# Refining a nanobody against the ribosome maturation factor RimP

The target was RimP from Synechococcales, possibly a single domain of it: MAHPPLEPIEALASATAQSLGFLMESVVLHSHRAPQALIVAVRKGDGSDVNLDDCASFSQAFGEALETGELLTGAYVLEITSPGLGDVLQQDRDFRSFRGFPVCVRQRDAKGGEIQREGTLLGRDADAVELNLRGRIQRIPRSDVLEVRLTSPSA

The starting nanobody was: EVQLQASGGGFVQPGGSLRLSCAASGYILSRFGTGWFRQAPGKEREFVSAIGSGSSSLTYYADSVKGRFTISRDNSKNTVYLQMNSLRAEDTATYYCAPLLFGFGGIIAIFSNYWGQGTQVTVSS

This is the structural model for those sequences.
Amino acid sequence: MAHPPLEPIEALASATAQSLGFLMESVVLHSHRAPQALIVAVRKGDGSDVNLDDCASFSQAFGEALETGELLTGAYVLEITSPGLGDVLQQDRDFRSFRGFPVCVRQRDAKGGEIQREGTLLGRDADAVELNLRGRIQRIPRSDVLEVRLTSPSA
Amino acid sequence: EVQLQASGGGFVQPGGSLRLSCAASGYILSRFGTGWFRQAPGKEREFVSAIGSGSSSLTYYADSVKGRFTISRDNSKNTVYLQMNSLRAEDTATYYCAPLLFGFGGIIAIFSNYWGQGTQVTVSS
């Protein structure tokens, strides 16, 4: 079985997303699976995750377009997802659940720019995110925190 | 925003049985079907089974589980079940449930952002 070029599928996903007010982040085709898996990541224009009704609208429009254009042959599963949130800590539960994990904190510096700090997450309270930075405890005020993201340990 | 919660996993010997449960809101189950996935350590997630929304009786099974697993729904309890019989070592995985739609031409559109922590099934010889 010949693999279809991914570029037409990506273009169709991007056009479909744009027509519904979404942004297409990525398309991955796992053509060796049985059934094949076509994985499309979308987000809202503001960068937030799409909700379940948004996913349904996108999947219906994109699925119809895929079938009309005959861009894939054979059986496949269409998977709709939203990128990024599996590794971004937002709720208090996230900061409790990932205590002891390596994280990267993006924070505002005194001059209005951004800096990043990597360390082991100790938690978050009402006032600050707390990290262990090479044996030193650092507290980063919540008002300065832009994002906290899980990281992989360096090899 | 509401995640589907899988439960009912455990340790079982080969040939044994387990029933997994997927609890969701009535809103989710009336509008969306439910799919089961599994993921073993170090492997990519694998589709297992699906059932249609609301009163739909449409079901789908991966070839690896046909004849051994049965998916069903109890609308009065807002729960989807996966009855797993004749379990084998290769069924060992974390099992997740997620909302889905059956699409044009039999395509299953799956919405993976909505699954919870999953439930561990371990089949040990």

The site combined a target strand, Y76 to T81, with a neighboring helical face carrying L52, C55 and A56 and the acidic D53 and E67. The nanobody's CDR3 paired with the strand through the backbones of I108, I110 and S112, while its F111 rested against the helix. CDR1 reached target L52, D53 and A56, and framework residues E44 and R45 formed salt bridges with target R33 and E79.

All structures and effects described here were computed, not measured by experiment. Numbering is sequential along each chain and follows no antibody scheme. Each design was built on the baseline, the best sequence up to that point.

## Design 1

Y27R and F32M, both in CDR1, together scored below the starting nanobody. Y27 had hydrogen-bonded to target D53, and F32 had lain against target L52 and A56. Arginine might seem a good partner for an aspartate, but the variant could not be placed reliably on the target. Losing two aromatic rings may have left this edge of the interface poorly supported.

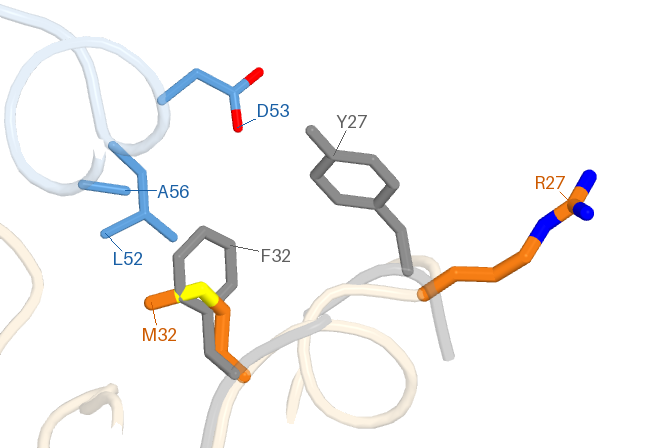
Y27R and F32M overlaid on the baseline pose near target L52, D53 and A56, with old side chains gray, new ones orange and target residues blue. In every panel, a dashed line is a polar contact in that particular model; the text goes by what most predictions agree on, which may be fewer bonds.

## Design 2

R31K, P99V, I108M and N113D were predicted to be advantageous as a set, and became the baseline. K31 kept the salt bridge to target D53, and V99 still touched target L52. The pose shifted, and the backbones of M108 and G106 gained hydrogen bonds to target Y76. D113 retained the asparagine's contacts with target T81 and S82 and added a hydrogen bond to S82. Longer strand pairing and a carboxylate suited to two hydroxyls were both plausible contributors.

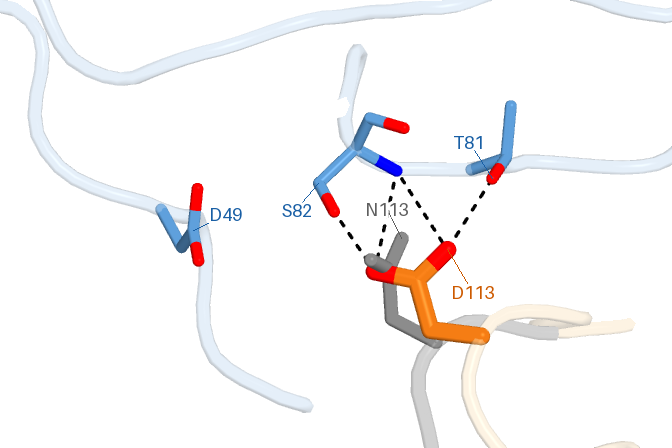
N113D beside target T81 and S82.

## Design 3

Combining F32L, L101T and S112F scored far below the baseline and left the pose uncertain. F32 had covered target L52 and A56, while L101 had met target C55, A56 and I80. Smaller or more polar replacements probably covered this hydrophobic patch less well. A bulky ring at 112 may also have crowded the backbone pairing with target I80.

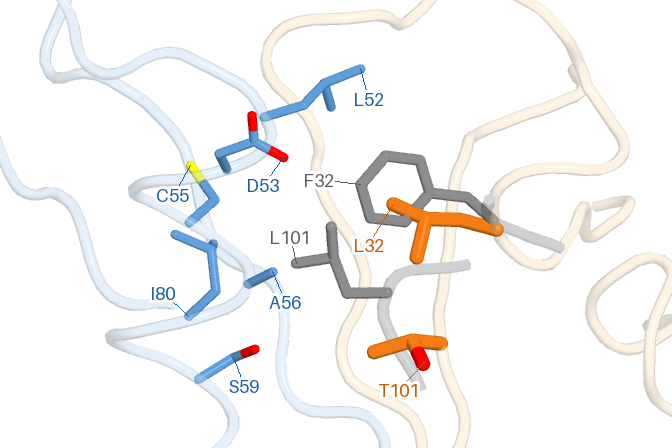
L101T and F32L overlaid on the baseline pose near target L52, C55, A56 and I80.

## Design 4

The CDR3 substitutions L101P, F102I, I110S and F111Y were together predicted to be severely damaging. No dependable complex emerged. I110 had lain across target V77 and E79, a surface that serine would barely cover. Tyrosine brought a hydroxyl to where F111 met target L52 and C55, proline constrained the loop, and isoleucine replaced the ring that had contacted target S59 and Q60. Any of these could have contributed.

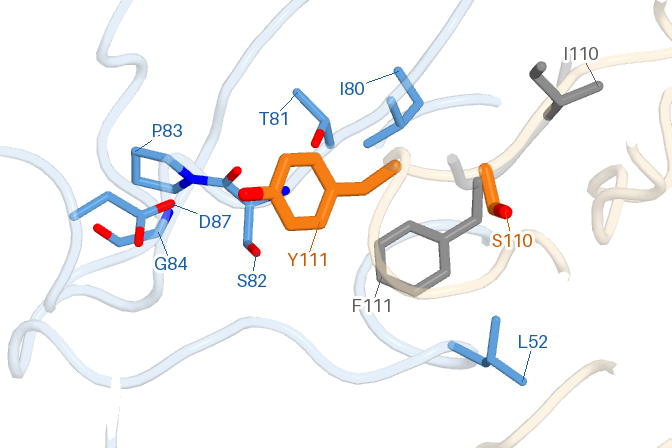
F111Y and I110S overlaid on the baseline pose near target L52, I80 and T81.

## Design 5

With K31R, I107A, M108G and S112A, the nanobody scored far below the baseline and had no trustworthy pose. Alanine shortened the side chain at 107 that had touched target E67 and Y76. M108 and S112 had bonded to the target through their backbones, which any replacement here could do in principle. Glycine and alanine, however, favor strands less, so the paired segment may have loosened.

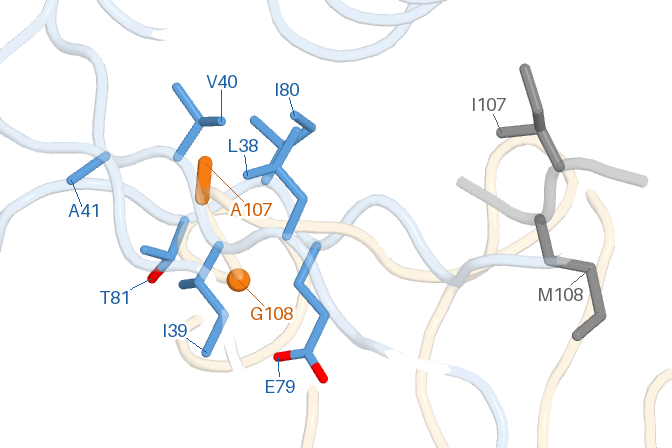
I107A and M108G overlaid on the baseline pose, with target E79, I80 and T81 among the residues shown.

## Design 6

F102Y, G106F, A109Y and F111L jointly had a strongly damaging predicted effect, and the model gave no clear placement. G106 had hydrogen-bonded to the backbone of target Y76, and A109 had sat against target L78. Large rings may not have fitted these small positions, while leucine offered less surface than F111 to target L52 and C55.

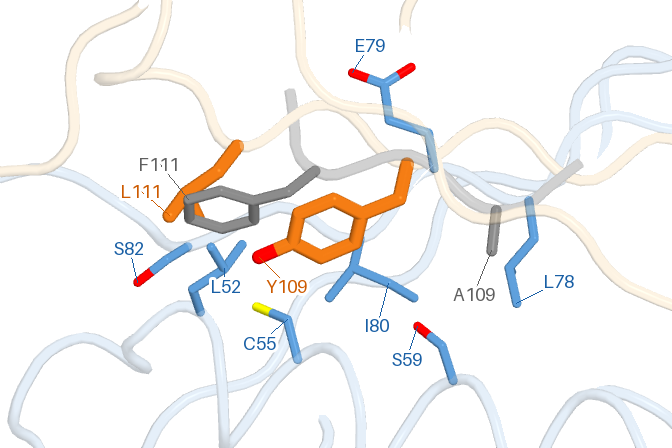
F111L and A109Y near target L52, C55, L78 and I80.

## Design 7

The pair G105L and D113S scored far below the baseline. The resulting pose was too uncertain to interpret. Serine is shorter than aspartate and uncharged, and may have failed to reproduce the hydrogen bonds to target T81 and S82. G105 had made no persistent target contact, but the loop may have needed its flexibility.

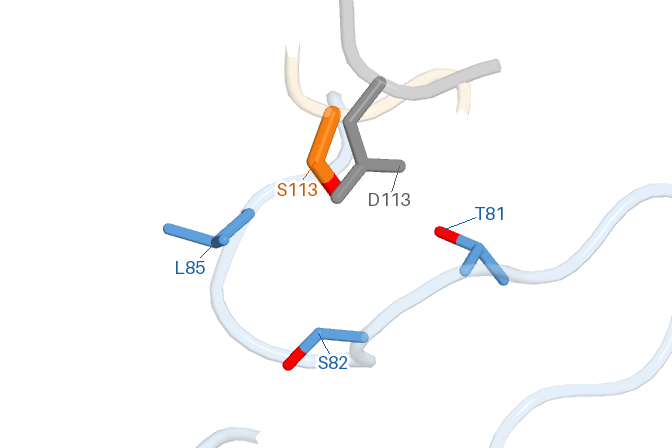
D113S near target T81, S82 and L85.

## Design 8

K31R, I107T, I110V and D113N were predicted to be damaging in combination, again without a reliable pose. R31 and N113 had both been compatible with the starting interface. The other two substitutions trimmed hydrophobic side chains, at 107 against target E67 and Y76 and at 110 against target V77 and E79, which may have weakened packing along the strand.

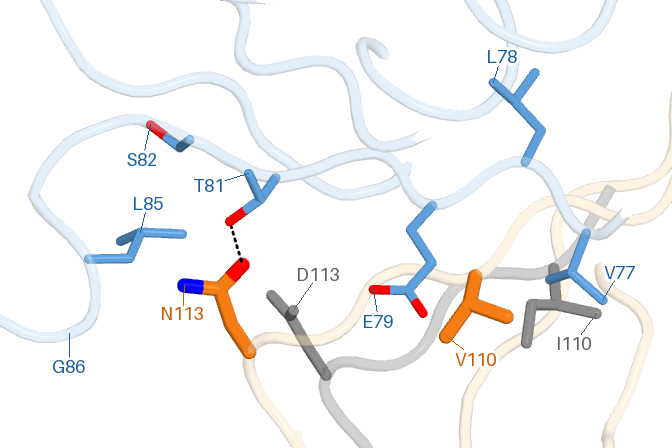
I110V and D113N near target V77, E79, T81 and S82.

## Design 9

S112T alone scored above the baseline and was carried forward. Threonine preserved the backbone pairing with target I80, added a further hydrogen bond to that residue's backbone, and packed against target E79. Its extra methyl group and its preference for strands probably suited a position that ran alongside the target's own strand.

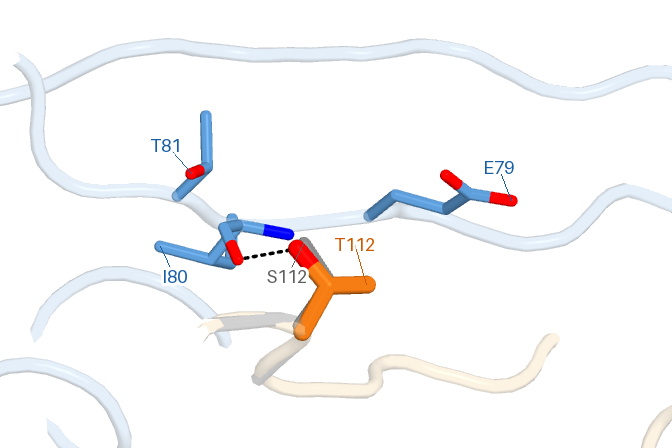
S112T beside target E79, I80 and T81.

## Design 10

A design carrying F32V, I107F, F111L and D113T fell far below the new baseline, with no convincing placement. Two rings that had touched target L52, at 32 and 111, gave way to smaller side chains, and the carboxylate facing target T81 and S82 was removed. A new ring at 107, previously next to target Y76, evidently did not make up for the other changes.

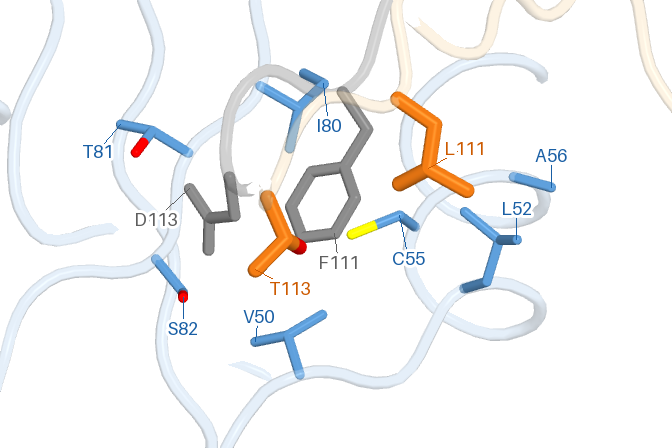
F111L and D113T overlaid on the baseline pose near target L52, C55, T81 and S82.

## Design 11

K31R, F104G, G106V and D113N together scored below the baseline. The pose shifted, although R31 maintained the salt bridge to target D53. V106 lost the backbone bond to target Y76. N113 touched target L85 and still bonded to the backbone of target S82, but lost the other hydrogen bonds to T81 and S82. Position 104 made no steady contact before or after. Fraying at both ends of the paired segment was a plausible explanation.

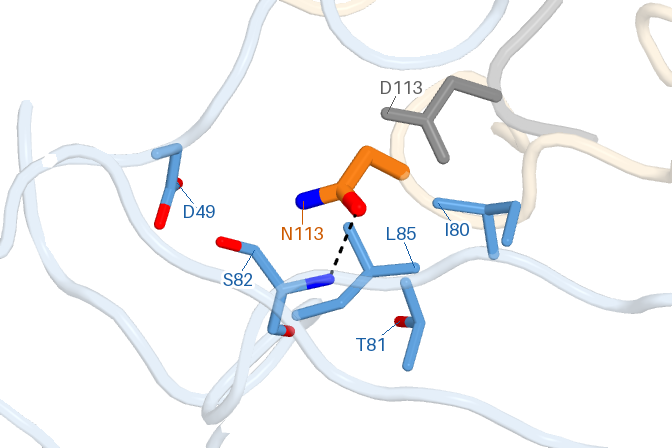
D113N near target T81, S82 and L85.

## Design 12

I110V with F111V was predicted to be heavily damaging. The variant could not be positioned with confidence. I110 had covered target V77 and E79, while F111 had reached target L52, C55, I80 and T81. Valine suits a strand, so the likelier problem was lost side-chain volume, especially where the ring had bridged the target's helix and strand.

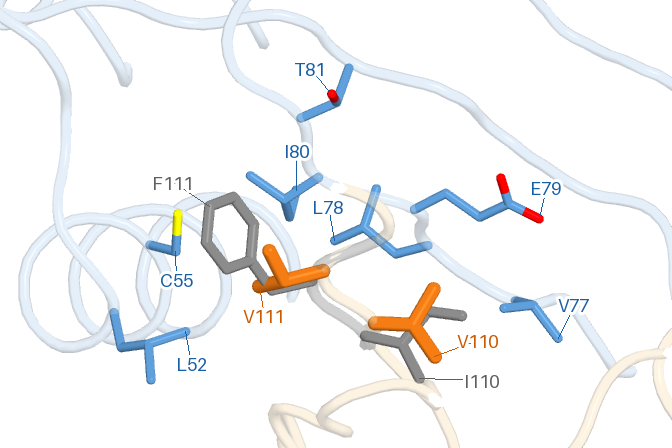
F111V and I110V near target L52, C55, V77, E79 and I80.

## Design 13

Introducing K31R, M108G, F111L and D113G gave a design that scored far below the baseline and lacked a credible pose. Glycines replaced the residues that had bonded to target Y76 and L78 at one end of CDR3's strand and to target T81 and S82 at the other. A more flexible strand, combined with a smaller side chain at 111, probably fitted the site poorly.

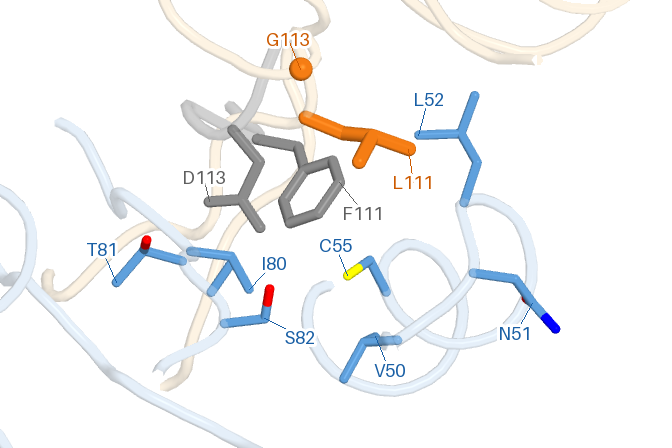
F111L and D113G overlaid on the baseline pose near target L52, C55, T81 and S82.

## Design 14

F32Y, V99P and I107L were predicted to be advantageous together and formed the next baseline. Y32 kept the ring against target L52 and A56, and added a hydrogen bond to target D53. The restored P99 touched target L52 as valine had. I107 had by then contacted only target Y76, whereas L107 also reached target G63, E67 and L78, perhaps because leucine branches farther from the backbone. Elsewhere, F104 gained contact with target E64, while F37 lost target V77 and L101 lost target C55.

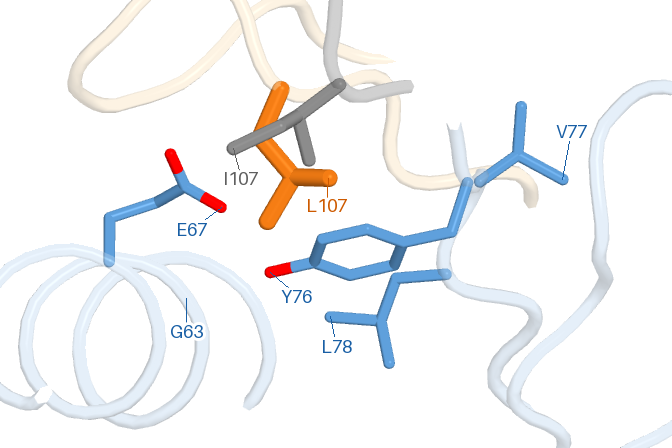
I107L among target G63, E67, Y76 and L78.

## Design 15

L29F and K31R, both in CDR1, scored above the baseline and were kept. Position 29 had no stable target contact as either residue, and R31 lacked the salt bridge that K31 had made with target D53. Nearby, Y27 exchanged its hydrogen bond to target D53 for packing against target L52. These contacts did not readily explain the gain.

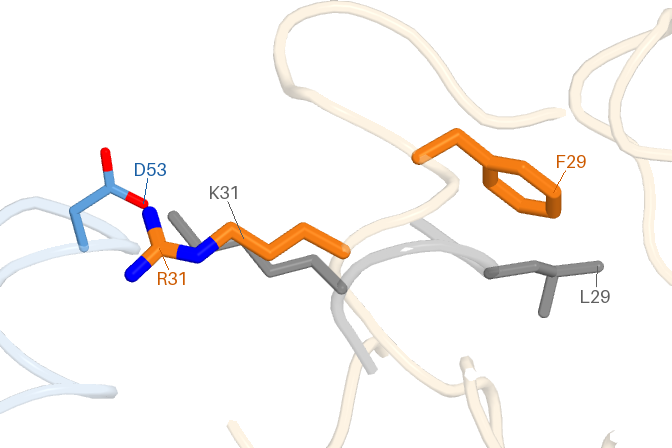
K31R and L29F with target D53.

## Design 16

Y32V, A109F and D113R were collectively predicted to be very damaging, and the pose became unreliable. Valine removed both the ring against target L52 and A56 and the hydroxyl bonded to target D53. Phenylalanine added bulk where A109 had met target L78, and arginine put a long, positive side chain in place of the short acid at target T81 and S82.

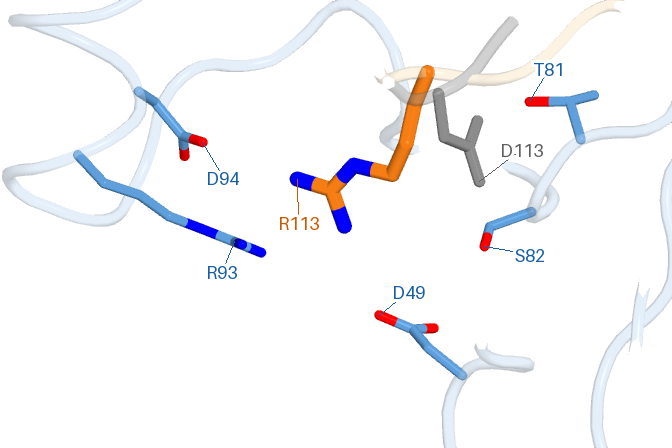
D113R overlaid on the baseline pose near target T81, S82 and R93.

## What this target wants from a binder

Design 15 was the best overall. It scored far above the starting nanobody and had a confidently predicted interface, with the net substitutions L29F, F32Y, I107L, I108M, S112T and N113D.

Its sequence was: EVQLQASGGGFVQPGGSLRLSCAASGYIFSRYGTGWFRQAPGKEREFVSAIGSGSSSLTYYADSVKGRFTISRDNSKNTVYLQMNSLRAEDTATYYCAPLLFGFGGLMAIFTDYWGQGTQVTVSS

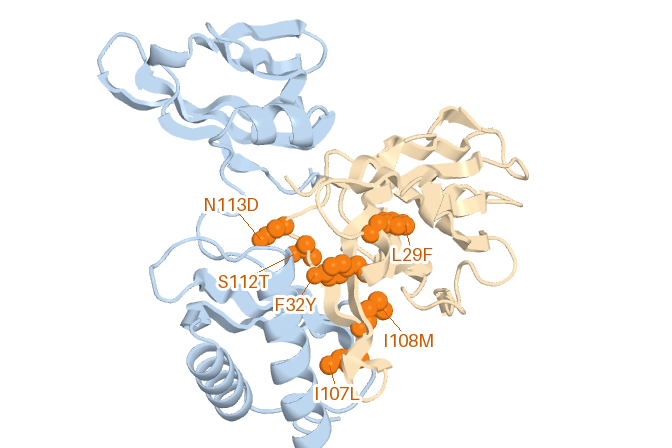
The final complex, with the target pale blue, the nanobody pale orange and side chains that differ from the start shown as orange spheres.

The predictions favored a CDR3 strand paired with target L78 and I80 through binder positions 108, 110 and 112. Along it, they favored leucine at 107, methionine at 108, a small residue at 109, isoleucine at 110 and threonine at 112, the only substitution tested alone. At 113 they favored aspartate, facing target T81 and S82.

On the helical face, the preferred arrangement was F111 against target L52, C55 and A56, with Y27, Y32, P99 and Y114 also surrounding target L52. Tyrosine at 32 offered both a ring and a hydrogen bond to target D53, whereas the salt bridge from position 31 appeared dispensable.

The predictions argued against replacing F111, removing the ring at 32, shrinking 107 or 110, enlarging 106 or 109, and putting glycine into the paired strand. These cautions came from combined substitutions, so the cost of each individual change remained uncertain.